Researcher: The target is the ferric uptake regulation protein of Campylobacter jejuni.

Target sequence: MLIENVEYDVLLERFKKILRQGGLKYTKQREVLLKTLYHSDTHYTPESLYMEIKQAEPDLNVGIATVYRTLNLLEEAEMVTSISFGSAGKKYELANKPHHDHMICKNCGKIIEFENPIIERQQALIAKEHGFKLTGHLMQLYGVCGDCNNQKAKVKI

Starting minibinder: EGVFKIKLKSDNPEERRKEVLEYVKKVHIEESADDEDAAAEVIDVKLLGVSRNGNRLAATLTLTLQDKKDKSKILILTVTMNLEVIN

The predicted pose of the binder on its target:
């Protein structure tokens, strides 16, 4: 049984379709990009994804602009999702992962993934009150993580 | 820790902006020239703005990409490139 290969093959076929519709060729460079995202549990900036590709395939010539262009296309096609850091840019992950929301520390950049069914229910109730049919949501909370906050709190007294 | 590291030599903001532009142009134009994913190349880089917080620097750029076979096909991307300022 090749569970990983079957899931990857489905993802790969969608990737090829998206590239073709976006006017981009399917290349080894873009396949390695997809594989890197597929095998990782981390969120990547375009720069950190670029470096991971370079480390995994040192002989492969990949430009950072190829990474930007491919990520932009995949985000438009909803094959990846992103977390915004405002003027500091975005981090990306594949959209095929189970749904989760994010808390982002503005001080150190820590990302906490969470899912809360009570919040999901309240969102649905609000949508019902307004006659909306929900098709999804994106929730990103910004603040200061416990480690950063506790260090500042110890300055007193 | 940044993936792309830059040394800034000048205290003058206009000269620092030129230093940033020269660095990002080198990265994008040289990397594009070596990119075997050769459907398009970066032919222009414009620096729209720089935001700095300590040793972290975020450069907002436009990249102009031109298709190698059809020079009338142009794509303009706006991206944020994160740099680490080092001594």
């Amino acid at each position: 049984m090749l569970i990983e290969n079957v899931e990857y093959d489905v993802l790969l076929e969608r990737f090829k379709k998206i590239l073709r519709q976006g006017g981009l060729k399917y290349t080894k460079q873009r396949e390695v990009l997809l594989k890197t995202l597929y095998h990782s549990d981390t969120h990547y900036t375009p720069e950190s994804l670029y470096m991971e590709i370079k480390q995994a395939e040192p002989d492969l010539n990949v430009g950072i602009a190829t990474v930007y262009r491919t990520l932009n296309l995949l985000e438009e096609a909803e094959m990846v999702t992103s977390i915004s850091f405002g003027s500091a840019g975005k981090k990306y992950e594949l959209a095929n992962k189970p749904h989760h929301d994010h808390m982002i520390c503005k001080n150190c950049g820590k990302i906490i993934e969470f899912e809360n069914p009570i919040i999901e229910r309240q969102q649905a109730l609000i949508a019902k009150e307004h006659g909306f049919k929900l098709t999804g949501h994106l929730m990103q909370l910004y603040g200061v993580c416990g480690d950063c906050n506790n260090q500042k709190a110890k300055v007193k007294i | 820790e940044g993936v792309f590291k830059i040394k800034l030599k000048s205290d003058n903001p206009e000269e620092r902006r030129k230093e940033v532009l020269e660095y990002v142009k080198k990265v994008h134009i040289e990397e594009s020239a070596d990119d075997e994913d050769a459907a398009a190349e970066v032919i222009d880089v414009k620096l729209l703005g720089v935001s700095r917080n300590g040793n972290r620097l975020a450069a907002t750029l436009t990249l102009t990409l031109q298709d190698k076979k059809d020079k009338s096909k142009i794509l303009i991307l706006t991206v944020t490139m994160n740099l680490e300022v080092i001594n």

Modeller: All structures and outcomes here are computed predictions, not laboratory measurements.

Researcher: Binder L65 only grazes target A65 and R69. What does L65Y do?

Modeller: It brings a large predicted gain and becomes the parent. Tyrosine rests against both residues and hydrogen-bonds to the target's A65 backbone. Its longer reach probably bridges the gap between binder strand and target helix.

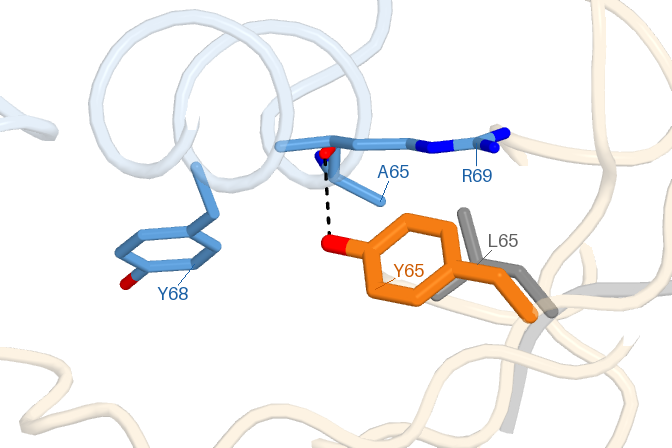
L65Y, with the old side chain gray, the new one orange, and target A65, Y68 and R69 blue. Throughout, dashed lines are the polar contacts of just the one model drawn; the text counts only contacts that most of the models share.

Researcher: And A39D+T60Q? Binder loop residue A39 lightly contacts target L24, K25, R30 and R69; binder T60 has no steady partner.

Modeller: A predicted gain, so both replacements carry forward. The aspartate forms salt bridges with target R30 and R69, lies against L24 and K25, and hydrogen-bonds to the K25 backbone. The glutamine stays unengaged. Charge pairing is the likely reason, though this design cannot separate the replacements.

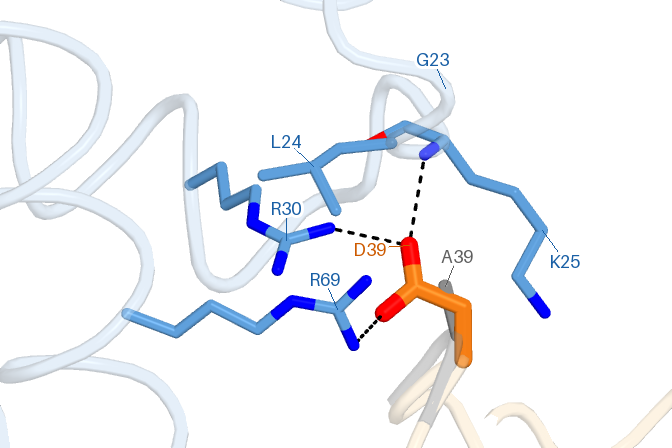
A39D with target L24, K25, R30 and R69.

Researcher: What about A58I+N82G? The alanine skims target S87 and A88, and the asparagine hydrogen-bonds to the A88 backbone.

Modeller: The pair gives a predicted loss. Isoleucine meets target A88, while glycine has a backbone hydrogen bond to target E47 but none to A88. Glycine may loosen the strand, or isoleucine may fit poorly.

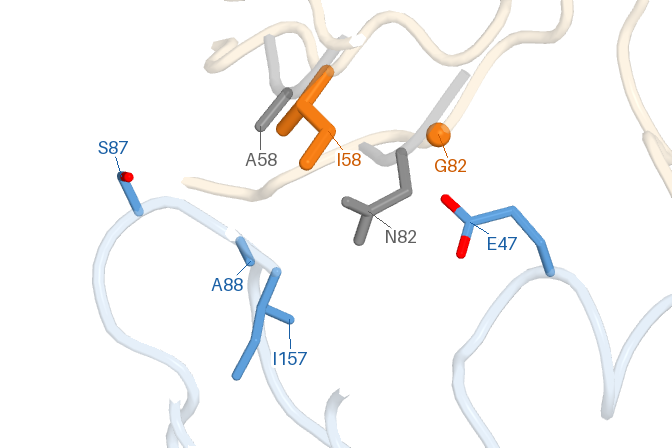
A58I+N82G with target E47, S87 and A88.

Researcher: Binder loop residue D34 brushes target N61. How does D34K fare?

Modeller: Essentially unchanged, so the parent stays. Lysine is just as marginal there, which may explain the tolerance, although binder D39 loses its bridge to target R69.

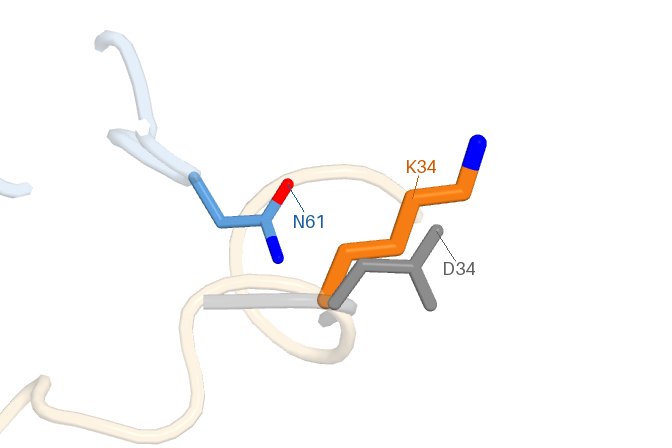
D34K with target N61.

Researcher: And D34S+L77S? Besides that light contact at binder D34, the leucine sits against target N72.

Modeller: This is a predicted loss. Binder S34 still brushes target N61, but S77 hardly reaches target N72, and binder D39, Y65 and L75 lose contacts with that helix. Shrinking the leucine plausibly unsettles the patch, though its effect is not isolated.

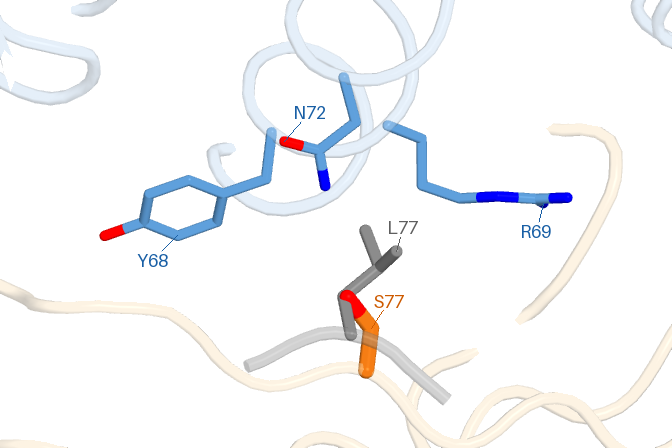
L77S with target Y68, R69 and N72.

Researcher: E14, on the binder's helix, has no steady target contact. What follows from E14R?

Modeller: No appreciable predicted change. Arginine finds no partner either, presumably because the position lies outside the interface.

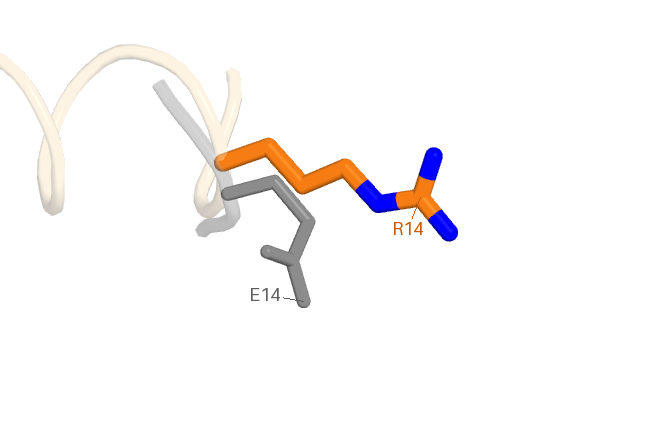
E14R, with no target residue near enough to draw.

Researcher: What of V3Y+D39M? The valine grazes target E47 and M51; the aspartate engages target L24, K25, R30 and R69.

Modeller: A predicted loss results. Tyrosine only skims target M51, and methionine holds no steady contact. The missing salt bridges are a likely cause, but the tyrosine could contribute.

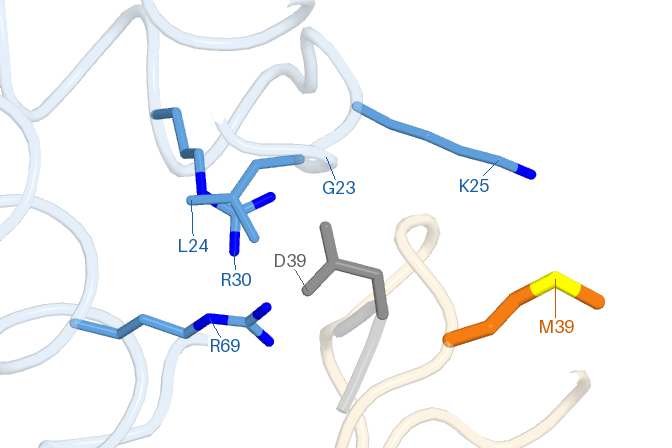
D39M with target L24, K25, R30 and R69.

Researcher: Binder strand residue D67 lacks a steady target partner. Does D67N matter?

Modeller: The prediction stays about level. Asparagine is also unengaged, and new hydrogen bonds from binder E36 to target Q29 and N61 bring no net benefit.

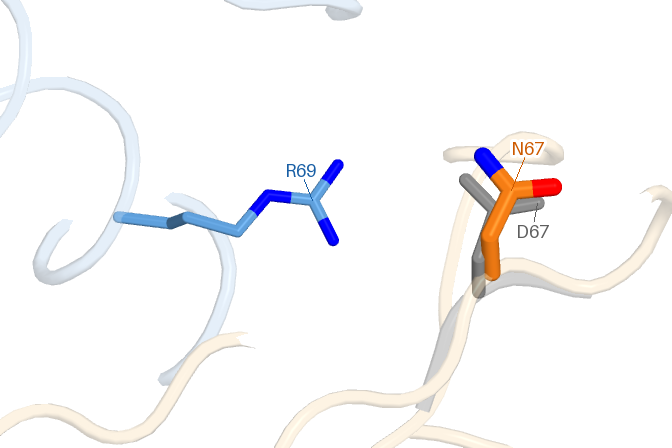
D67N with target R69.

Researcher: And D39M alone, replacing the aspartate that bridges target R30 and R69?

Modeller: It produces a predicted loss by itself. Methionine leans on target K25 but forms neither the salt bridges nor the backbone hydrogen bond. This suggests the basic patch prefers a carboxylate to hydrophobic bulk.

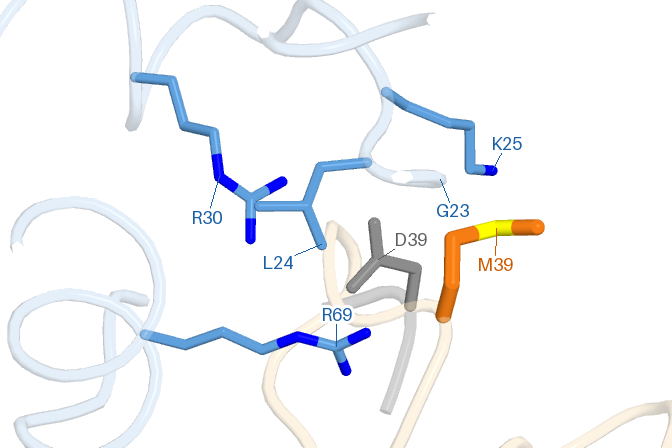
D39M alone, with target L24, K25, R30 and R69.

Researcher: How about D35T+D67W? Binder D35 hydrogen-bonds to target Q29, T66 and the G63 backbone and touches V62; binder D67 has no steady partner.

Modeller: Neither a predicted gain nor a loss. Threonine only grazes target N61, V62 and G63, as tryptophan does G23, L24 and R69. Binder D37 now engages target R30, T66 and R69, so a neighbouring acid may compensate.

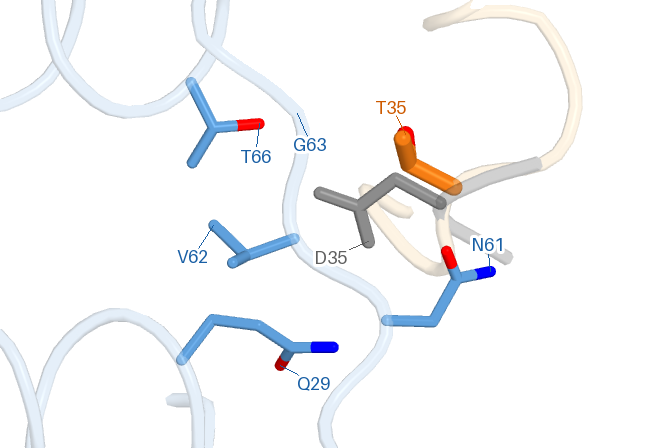
D35T with target Q29, N61, V62, G63 and T66.

Researcher: What happens with K7R+M81R? The lysine has no steady contact, and the methionine lies against target E47.

Modeller: The predicted loss is large. Binder R7 stays unengaged, while R81 forms a salt bridge with target E47. Binder F4, however, loses contact with target E47 and I64. A charge may disturb that packing, though neither replacement is isolated. A new salt bridge does not guarantee a better design.

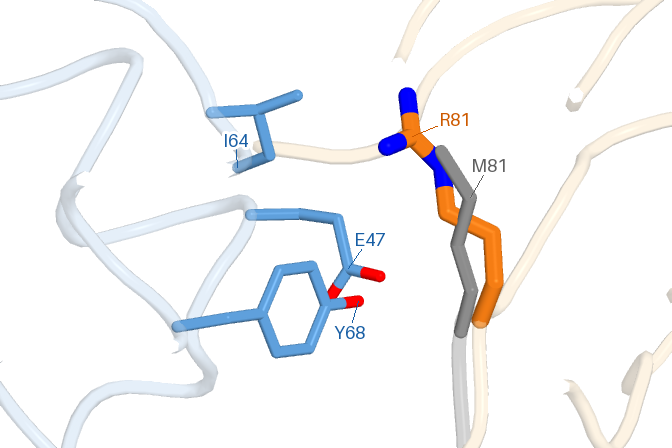
M81R with target E47, I64 and Y68.

Researcher: Binder strand residue A40 just reaches target R69. What does A40E do?

Modeller: It yields a predicted gain and becomes the parent. Glutamate forms a salt bridge with target R69 and rests on L24, while binder D39 keeps its bridge to target R30. Adjacent acids probably serve this basic patch better than one.

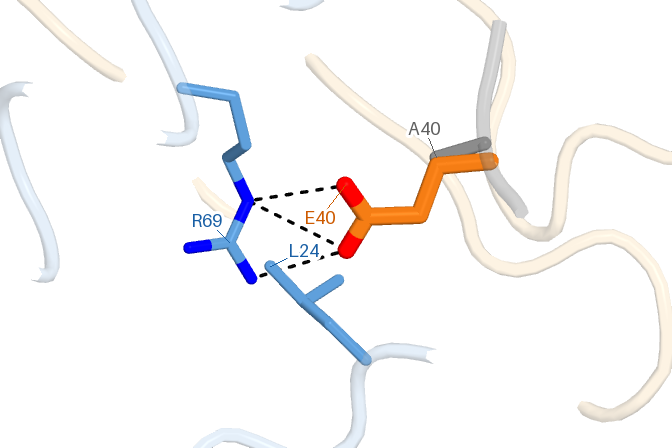
A40E with target L24 and R69.

Researcher: Binder helix residue H28 contacts target Y68. And H28M?

Modeller: Little changes in the prediction. Methionine spreads across target I64, A65 and Y68, but binder M81 loses its contact with that tyrosine, perhaps an even trade.

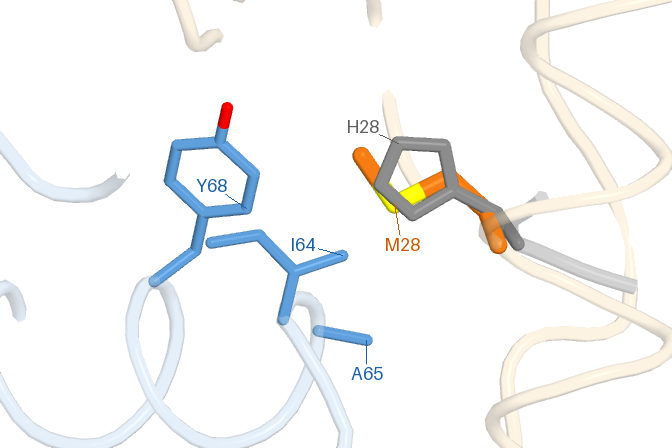
H28M with target I64, A65 and Y68.

Researcher: Binder strand residue V79 also sits against target Y68. How does V79Q compare?

Modeller: It shows a slight predicted loss. Glutamine still touches the ring, but a nonpolar, strand-favoring valine probably suits this spot better.

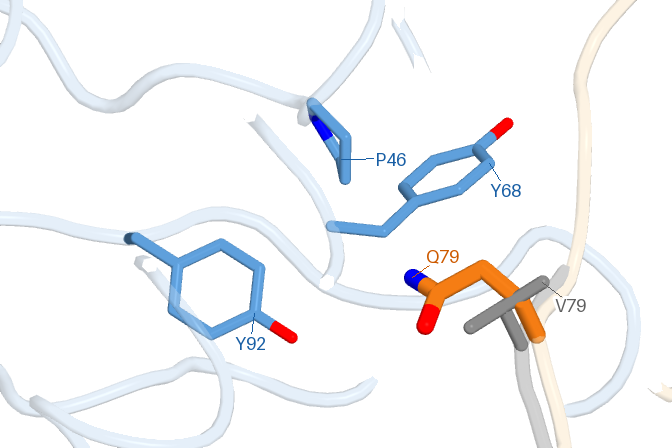
V79Q with target P46, Y68 and Y92.

Researcher: What about D35T+T80R? In this parent, the aspartate hydrogen-bonds to target Q29, and binder T80 lies against target A88 and G89.

Modeller: The design is predicted to roughly match the parent. Binder T35 meets target N61, and the arginine contacts target S87 and hydrogen-bonds to its backbone. These contacts may simply substitute for the old ones.

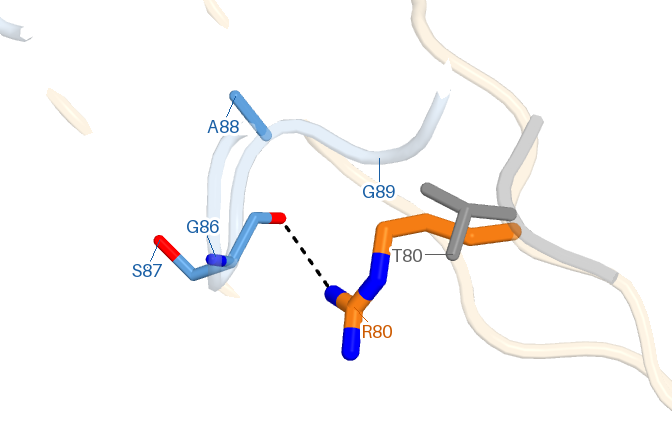
T80R with target G86, S87, A88 and G89.

Researcher: Binder D34 now hydrogen-bonds to target T66 and the G63 backbone. What comes of D34N?

Modeller: No clear predicted difference. Asparagine merely brushes target N61, so those hydrogen bonds appear dispensable.

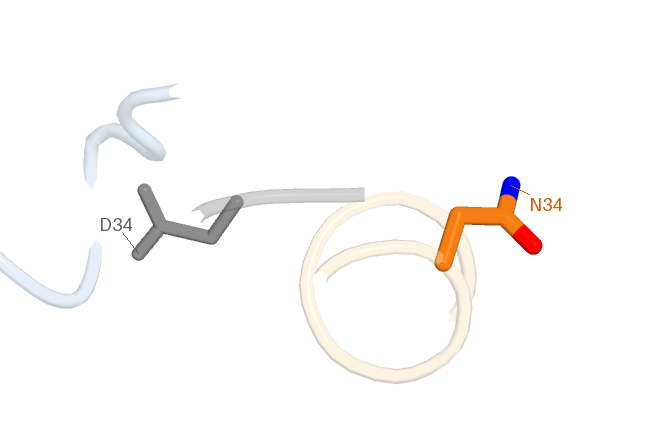
D34N, with the old binder laid onto the new pose and no target residue near enough to draw.

Researcher: Which design is best overall?

Modeller: The one carrying A39D+A40E+T60Q+L65Y, a large predicted gain over the start, with a confidently modelled interface.

Its sequence: EGVFKIKLKSDNPEERRKEVLEYVKKVHIEESADDEDADEEVIDVKLLGVSRNGNRLAAQLTLTYQDKKDKSKILILTVTMNLEVIN

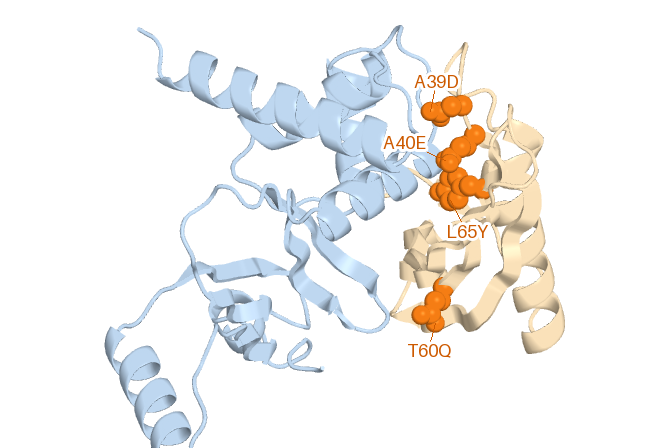
The final complex, with the target pale blue, the binder pale orange, and side chains that differ from the start as orange spheres.

Researcher: What does this target want from a binder?

Modeller: The predictions favor tyrosine at binder position 65, reaching the target helix at A65 and R69, and acids at binder 39 and 40, facing target R30 and R69. They also favor a nonpolar strand face, with binder L77, V79 and M81 against target Y68, R69 and N72, though only the valine is varied alone. Binder positions 14, 28, 34, 35, 67 and 80 appear more tolerant.

They disfavor methionine at binder 39 and, slightly, glutamine at 79. On the weaker evidence of paired replacements, they also argue against serine at binder 77, arginine at 81 and glycine at 82.